# Shaping a Minibinder for Restriction Endonuclease Subunit R

Target, from restriction endonuclease subunit R of a Bacteroidota bacterium: MFDALNFPSYSFQIQEADRKKMIFDVVRKKFVILTPEEWVRQHVLHHLIYDKAYSASLLAVETGIKFQGMIRRCDIVAYKNNEPYLLVECKAPHILLSPEVVAQIARYQSVLKVPYLFISNGIRHLCLKRNETGRIEMCEEIPHFL

Starting binder, 65 residues: QTSPPEDIIAILEAYYNMLESELKEVEKSGKDPDKAKTIKRFMKEAKEGIKEIKNSPEYKELLKQ

The two are predicted to dock like this:
Amino acid sequence: MFDALNFPSYSFQIQEADRKKMIFDVVRKKFVILTPEEWVRQHVLHHLIYDKAYSASLLAVETGIKFQGMIRRCDIVAYKNNEPYLLVECKAPHILLSPEVVAQIARYQSVLKVPYLFISNGIRHLCLKRNETGRIEMCEEIPHFL
Amino acid sequence: QTSPPEDIIAILEAYYNMLESELKEVEKSGKDPDKAKTIKRFMKEAKEGIKEIKNSPEYKELLKQ
Repeated sequence: MFDALNFPSYSFQIQEADRKKMIFDVVRKKFVILTPEEWVRQHVLHHLIYDKAYSASLLAVETGIKFQGMIRRCDIVAYKNNEPYLLVECKAPHILLSPEVVAQIARYQSVLKVPYLFISNGIRHLCLKRNETGRIEMCEEIPHFL
Repeated sequence: QTSPPEDIIAILEAYYNMLESELKEVEKSGKDPDKAKTIKRFMKEAKEGIKEIKNSPEYKELLKQ
């Protein structure tokens, strides 16, 4: 569960409550149960805040985006200029990011039309952007907020 | 203004290109044959997924426009 991920090292607040390991979520400002997927999610949150200069106040975790009268659930949403800017989909490290898994996420993202999509299981990372013509292409890293 | 099938094809093509570059690095090192095998399987699956979408009635109808 606490295996090293393909991210920089960060300082996490981890405690045990009711025989479960808990990790402090810096965006939701509460301890949550530390699962393999949560380990990845917290690494992405720290990466966004400390390496890419996203403000915690502009991040939402395990939230919905309203689209065509429906709510679409997302692991992390980063807002910029009061609009969704980056979507993140997290998987536990043991879940391979097969083309089937990536296609499933892509099908969901294509209806939201957000500029950036980041898919990660903590080991393998895919960053995708919608370019000026509206076509999707690979980017090497999550864009710096500024 | 791309359609959902076009978006999925573009993503799978981008992933295929990333996997192809990764395979070259893994094979150059020679140290992880299981990883190379997985990458090759993923590349095949990406190509098959693209082909299925391009052969779908939904995509063919889109091309008529």

The target site was a largely nonpolar surface formed by a loop (L96, L97, S98), a helix (P99, V102, A103, A106) and strands (L126, L128, I136, M138), bordered by R107, R124 and R130. The binder laid its first helix across this surface, while its second met the loop and P99. Below, positions up to 65 belong to the binder and higher ones to the target.

All structures and binding outcomes here were computed, not measured. Each round altered the best design so far, the incumbent, and changes were carried forward only when the variant replaced it.

## 1. A10→L and F42→T

Binder A10 only grazed target I136, while F42 lay against L96, L97, S98 and P99. With A10→L and F42→T swapped in, the design ended up a weaker predicted binder. L10 added no contact, and T42 reached only P99. Uncovering the loop was the likelier cause, although the changes came together.

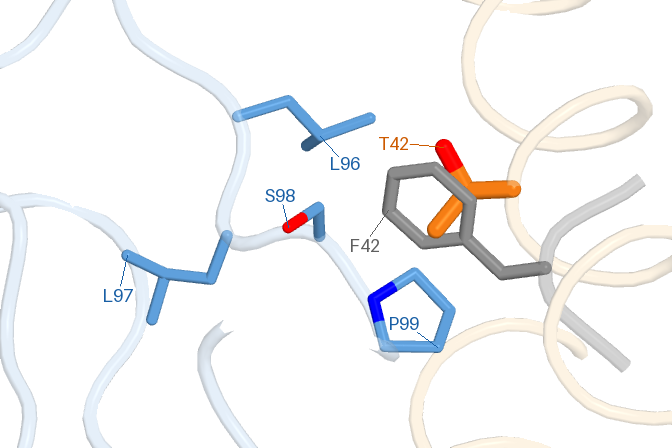
F42→T beside target L96 through P99, with the old side chain gray, the new one orange and target residues blue. The close-ups each come from a single predicted structure, whose polar contacts are dashed; only those that persist from model to model count as bonds in the text.

## 2. F42→S

F42→S alone replaced the same loop-covering ring with a small polar group. The prediction: a worse binder. Serine kept only P99, and new packing elsewhere (A10 on target I136, M18 on R124) did not compensate. Covering the loop apparently required a larger side chain.

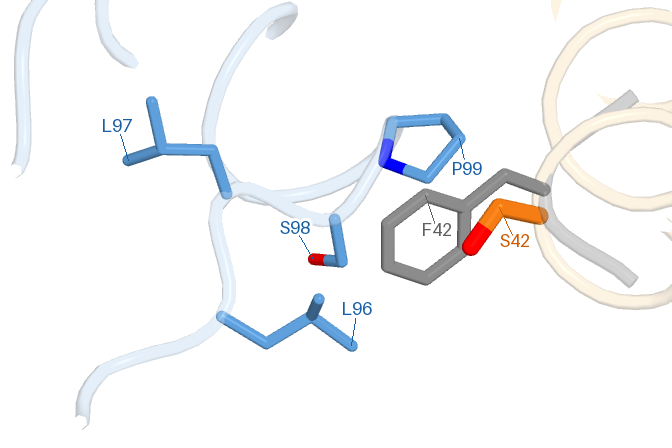
F42→S beside target L96 through P99.

## 3. I8→T and G49→I

Binder I8 rested on target A103, A106 and R107, whereas G49 had no steady partner. What I8→T and G49→I did was boost predicted binding, making this variant the incumbent. T8 gave up R107, but I49 reached P99 and E100, and binder L12 gained A103. Filling the space beside glycine plausibly helped, though neither change was tested alone.

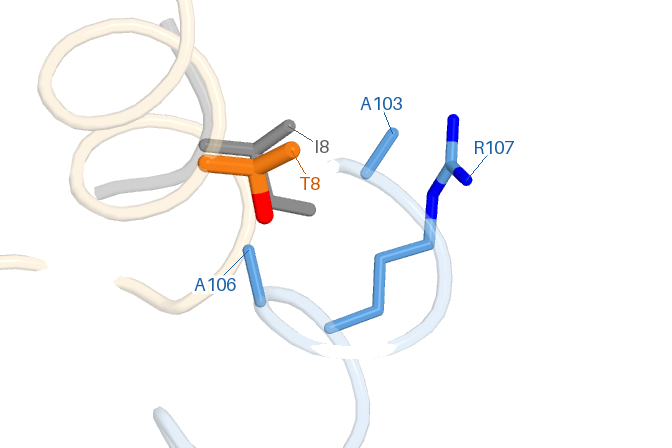
I8→T with target A103, A106 and R107.

## 4. E45→L and I49→W

Binder E45 and I49 both touched target P99, with I49 also meeting E100. The E45→L, I49→W variant was predicted to bind far less avidly than the incumbent. L45 stayed on P99, while W49 left it and lay against E100 and A103. Tryptophan may have been too bulky for the space isoleucine occupied.

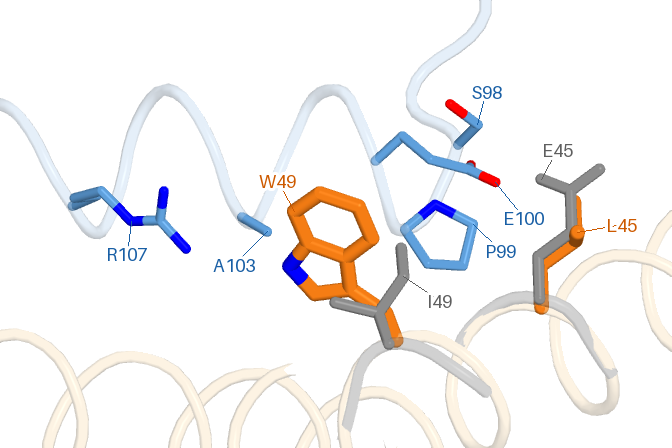
I49→W and E45→L near target P99, E100 and A103.

## 5. I11→A and Y15→F

Binder I11 contacted target A106, L128 and I136. Y15 hydrogen-bonded to the L97 backbone and packed against L97, P99, V102, R124 and L126. Per the model, binding after I11→A and Y15→F moved upward, and both were kept.

A11 only brushed its neighbors. F15 lost the hydrogen bond and R124 but added S98. Elsewhere, binder Q1 met R130, P4 met R107 and T2 gained a backbone hydrogen bond with G134, while contacts with K113 and between T8 and A106 disappeared. Trimming both side chains perhaps let the helix settle better.

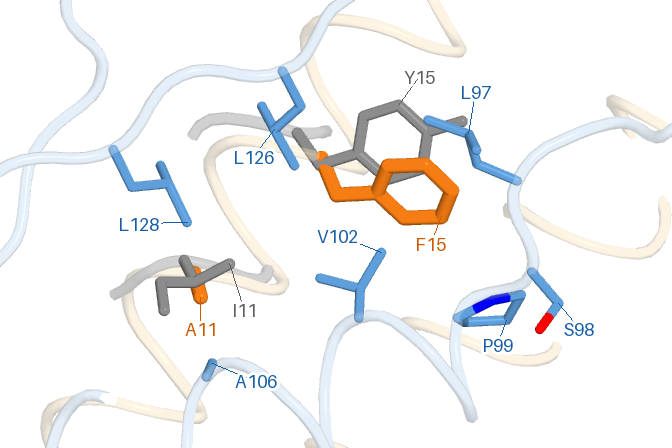
Y15→F and I11→A among target L97, P99, V102, A106, L126 and L128.

## 6. T8→M

Binder T8 now touched only target A103. By the model's reckoning, T8→M gave about as good a binder as the incumbent, which stayed. Methionine added A106 and R107, but R107 lost its packing with binder P4 and its salt bridge with E58. Gains and losses may have canceled.

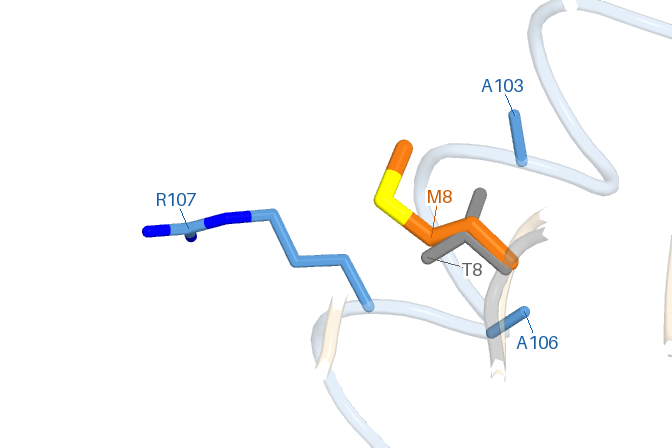
T8→M with target A103, A106 and R107.

## 7. E22→R

Binder E22 formed a salt bridge with target R124. With E22→R swapped in, predicted binding ended up much like the incumbent's. R22 still lay against R124 despite their like charges, and binder M18 moved from L126 to M138. The bridge seemingly contributed little, as is common for ion pairs exposed to water.

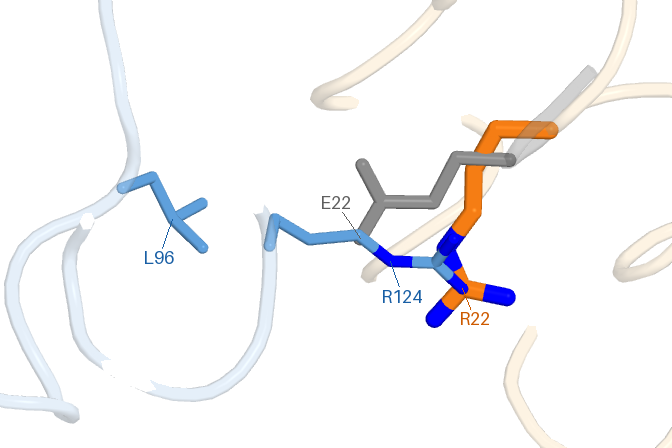
E22→R near target L96 and R124.

## 8. L12→K and F15→E

Binder L12 covered target P99, V102 and A103, and F15 spanned L97, S98, P99, V102 and L126. L12→K with F15→E: a far worse binder in the prediction. No reliable pose emerged, so new contacts could not be assigned. Burying charges against this nonpolar surface would probably cost too much in lost hydration.

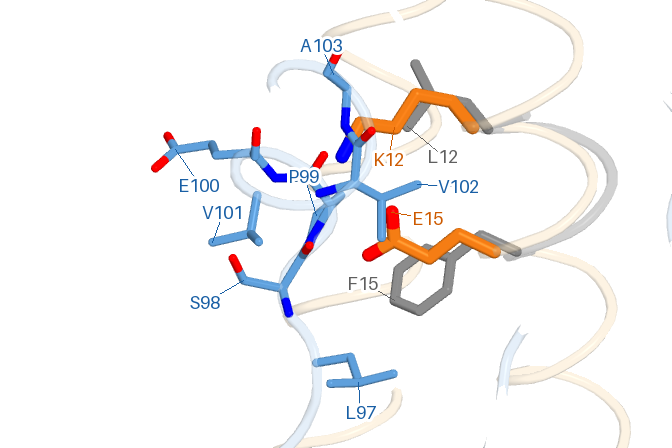
F15→E and L12→K, laid onto the earlier design's pose, near target L97 through A103.

## 9. L12→Y and A14→E

Binder L12 sat against the target helix, and A14 against M138. What L12→Y and A14→E did was sharply reduce predicted binding. Again, the binder could not be placed with confidence. An oversized ring at 12, a charge beside the nonpolar strands, or both could have been responsible.

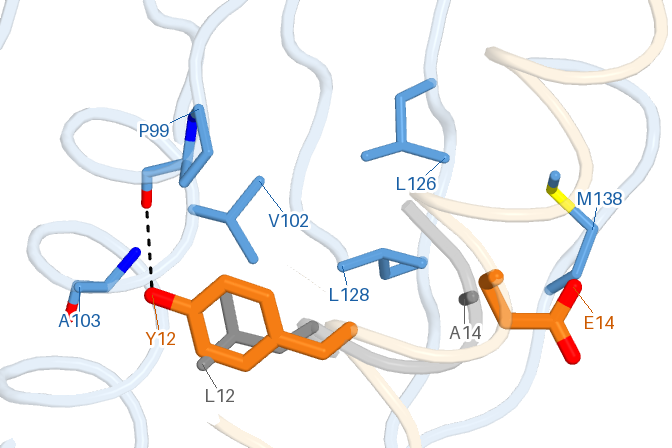
L12→Y and A14→E with target P99, V102, A103 and M138.

## 10. E45→L and A46→V

Binder E45 and A46 only skimmed target P99. The E45→L, A46→V variant was expected to bind about as well as the incumbent and was set aside. Both new residues packed against P99, and L45 also reached E100, without evident benefit. Tolerance of L45 here pointed toward tryptophan as the problem in round 4.

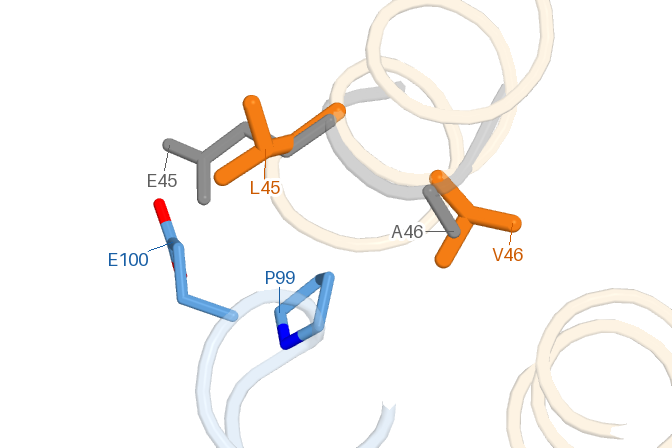
E45→L and A46→V beside target P99 and E100.

## 11. A14→L

Binder A14 reached only target M138. Per the model, A14→L moved binding upward, and the variant became the incumbent. Leucine spread across L128, I136, E137 and M138, although binder A10 lost I136. This single change likely worked by covering nonpolar strand surface beyond alanine's reach.

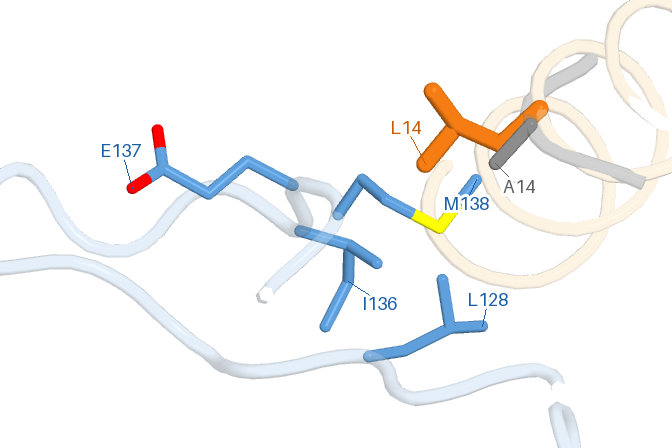
A14→L against target L128, I136, E137 and M138.

## 12. A11→S

Binder A11 made glancing contact with target V102, A106 and L128. By the model's reckoning, the A11→S variant roughly matched the incumbent and did not replace it. Serine brushed the same residues plus I136. Such loose packing probably left room for a hydroxyl.

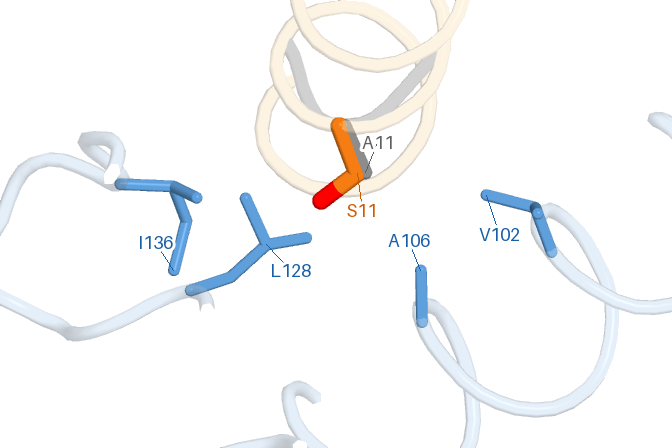
A11→S among target V102, A106, L128 and I136.

## 13. P4→S

Binder P4 nestled against target R107, S110 and V111. With P4→S swapped in, the design ended up a weaker predicted binder. S4 made a backbone hydrogen bond to S110, but the packing vanished, as did binder E58's salt bridge to R107. Proline's ring may have both supplied contact surface and steadied the start of the helix.

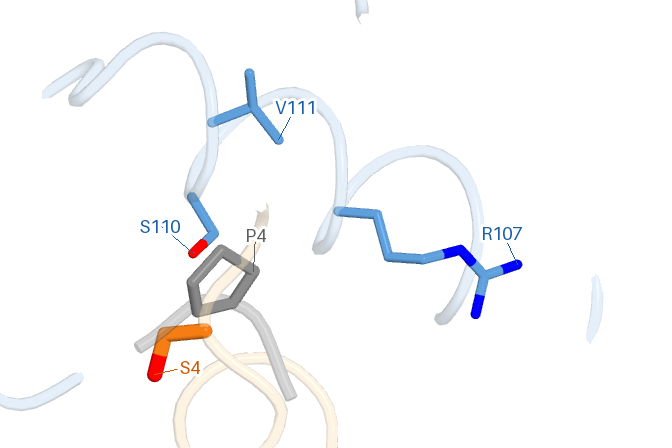
P4→S beside target R107, S110 and V111.

## 14. S3→E

S3, in the binder's opening loop, scarcely reached target S110. S3→E: a much worse binder, as computed. E3 and T8 now met R107, but Q1 left R130 and T2 lost its hydrogen bonds to G134. Attraction to R107 may have pulled the loop off its anchor.

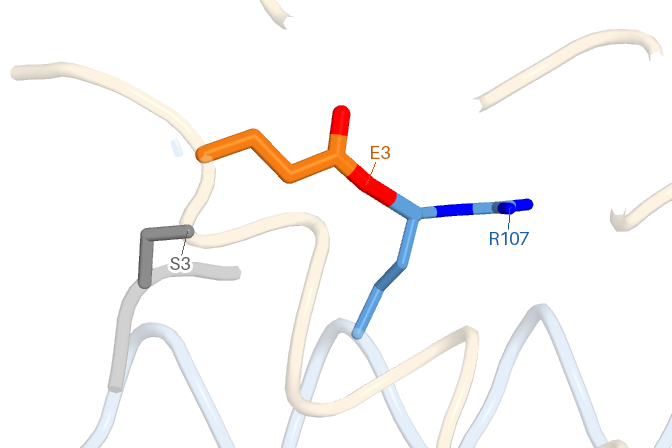
S3→E near target R107, with the old binder laid onto the new pose.

## 15. L12→F and L14→Y

Binder L12 lay on target P99, V102 and A103, and L14 on L128, I136, E137 and M138. The L12→F, L14→Y variant was predicted to bind far less avidly than the incumbent. F12 kept the same partners, but Y14 touched only L126 and M138, and the pose shifted. Binder D7 and M18 found new contacts, while Q1 lost R130 and T2 lost G134. One or both rings were probably too large for the original fit.

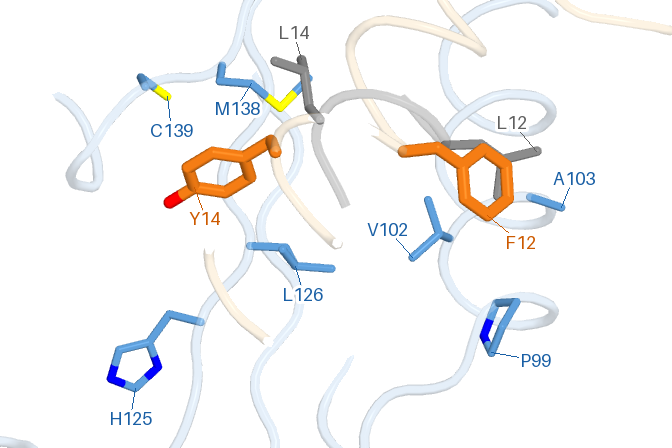
L14→Y and L12→F with target P99, V102, A103, L126 and M138.

## 16. T38→L and F42→Y

Binder T38 touched target L96, and F42 covered L96 through P99. Per the model, binding after T38→L and F42→Y moved neither clearly up nor down, so the incumbent stood. Both positions kept their partners, though binder K35 lost L96. Tyrosine's ring apparently served much as phenylalanine's had.

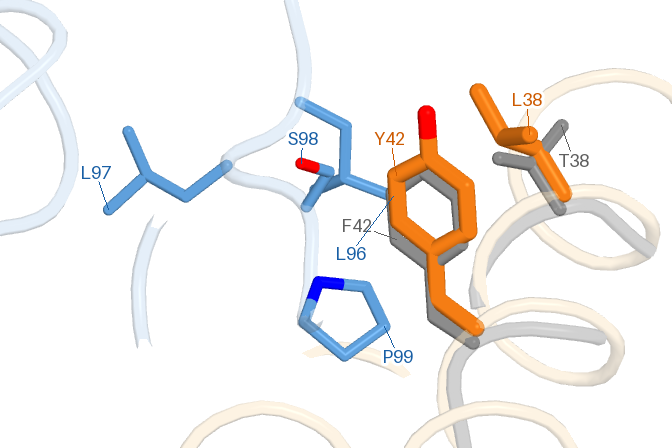
F42→Y and T38→L beside target L96 through P99.

## 17. E22→D and F42→M

Binder E22 paired with target R124, while F42 lay along the target loop. By the model's reckoning, E22→D with F42→M was about as good as the incumbent, and neither was kept. D22 preserved its salt bridge, and M42 held L96 and P99. Binder M18 gained R124, E25 lost its bridge to that arginine, and K35 lost L96. Unlike serine or threonine, methionine seemed long enough to replace the ring.

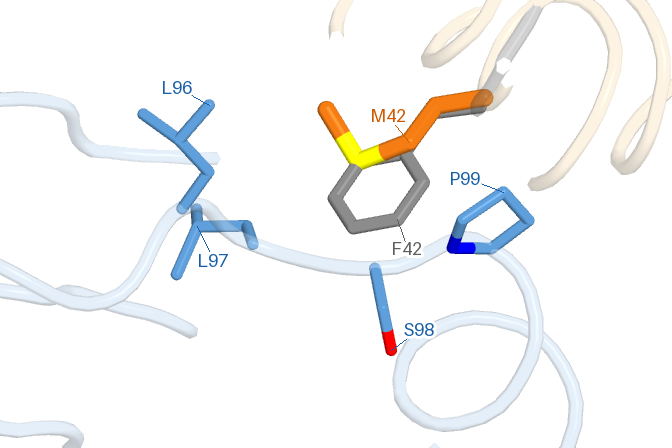
F42→M beside target L96 through P99.

## 18. Q1→N and E25→Q

Binder Q1 leaned on target R130, and E25 formed a salt bridge with R124. With Q1→N and E25→Q swapped in, computed binding ended up about level with the incumbent's. N1 retained R130, while Q25 had no lasting contact, again suggesting that charge pairing with R124 mattered little.

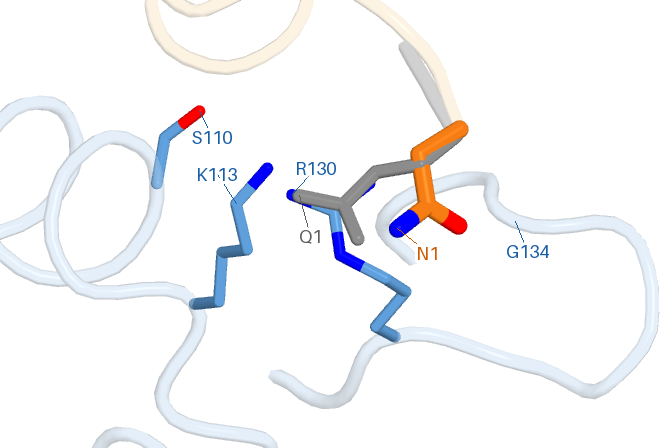
Q1→N near target S110, K113, R130 and G134.

## 19. M18→L

Binder M18 lightly brushed target H125 and L126. M18→L: essentially no change in predicted binding, so methionine stayed. Leucine made the same faint contacts, as might be expected at the margin of an interface.

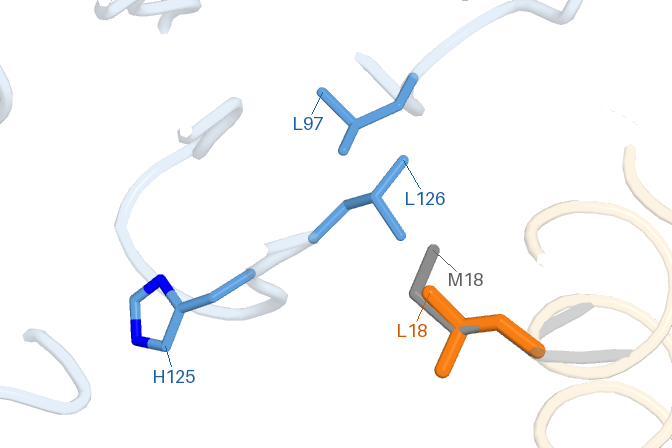
M18→L near target L97, H125 and L126.

## What the predictions favored

The best design came from round 11 and carried I8→T, I11→A, A14→L, Y15→F and G49→I. It was predicted to bind far better than the starting design, with a confidently modeled interface.

Final binder: QTSPPEDTIAALELFYNMLESELKEVEKSGKDPDKAKTIKRFMKEAKEIIKEIKNSPEYKELLKQ

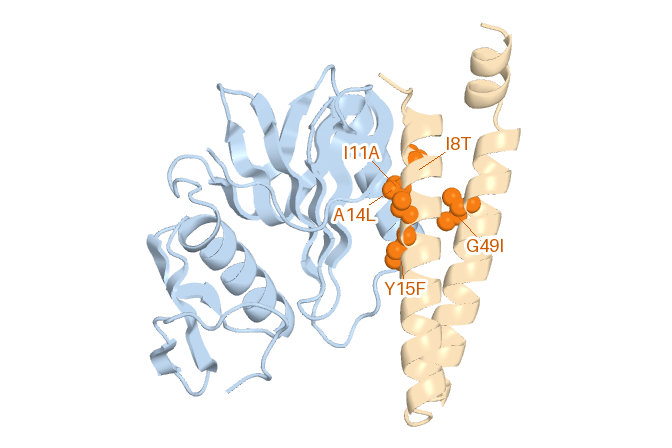
The final complex, with the target pale blue, the binder pale orange and side chains that differ from the start as orange spheres.

The predictions favored a closely fitted nonpolar center: binder L12 on the target helix, L14 across the strands, and F15 between the loop, V102 and L126. Of the retained changes, only leucine at 14 showed its benefit alone. Phenylalanine at 15 arrived with a small residue at 11, and isoleucine at 49 with threonine at 8. Position 42 needed enough reach to span target L96 and P99, which phenylalanine, tyrosine and methionine all had.

At the binder's N-terminus, the predictions favored proline at 4 and a loop that kept T2 hydrogen-bonded to target G134, near the salt bridge from D7 to R130. Binder positions 1, 8, 18, 22, 25, 38, 45 and 46 tolerated substitution, and salt bridges to target R124 appeared individually dispensable.

The features to avoid, by these predictions, were a small polar residue at 42, serine at 4 and glutamate at 3. On the evidence of paired changes, so were charges in the center at 12, 14 or 15 and bulky aromatic rings at 12, 14 or 49.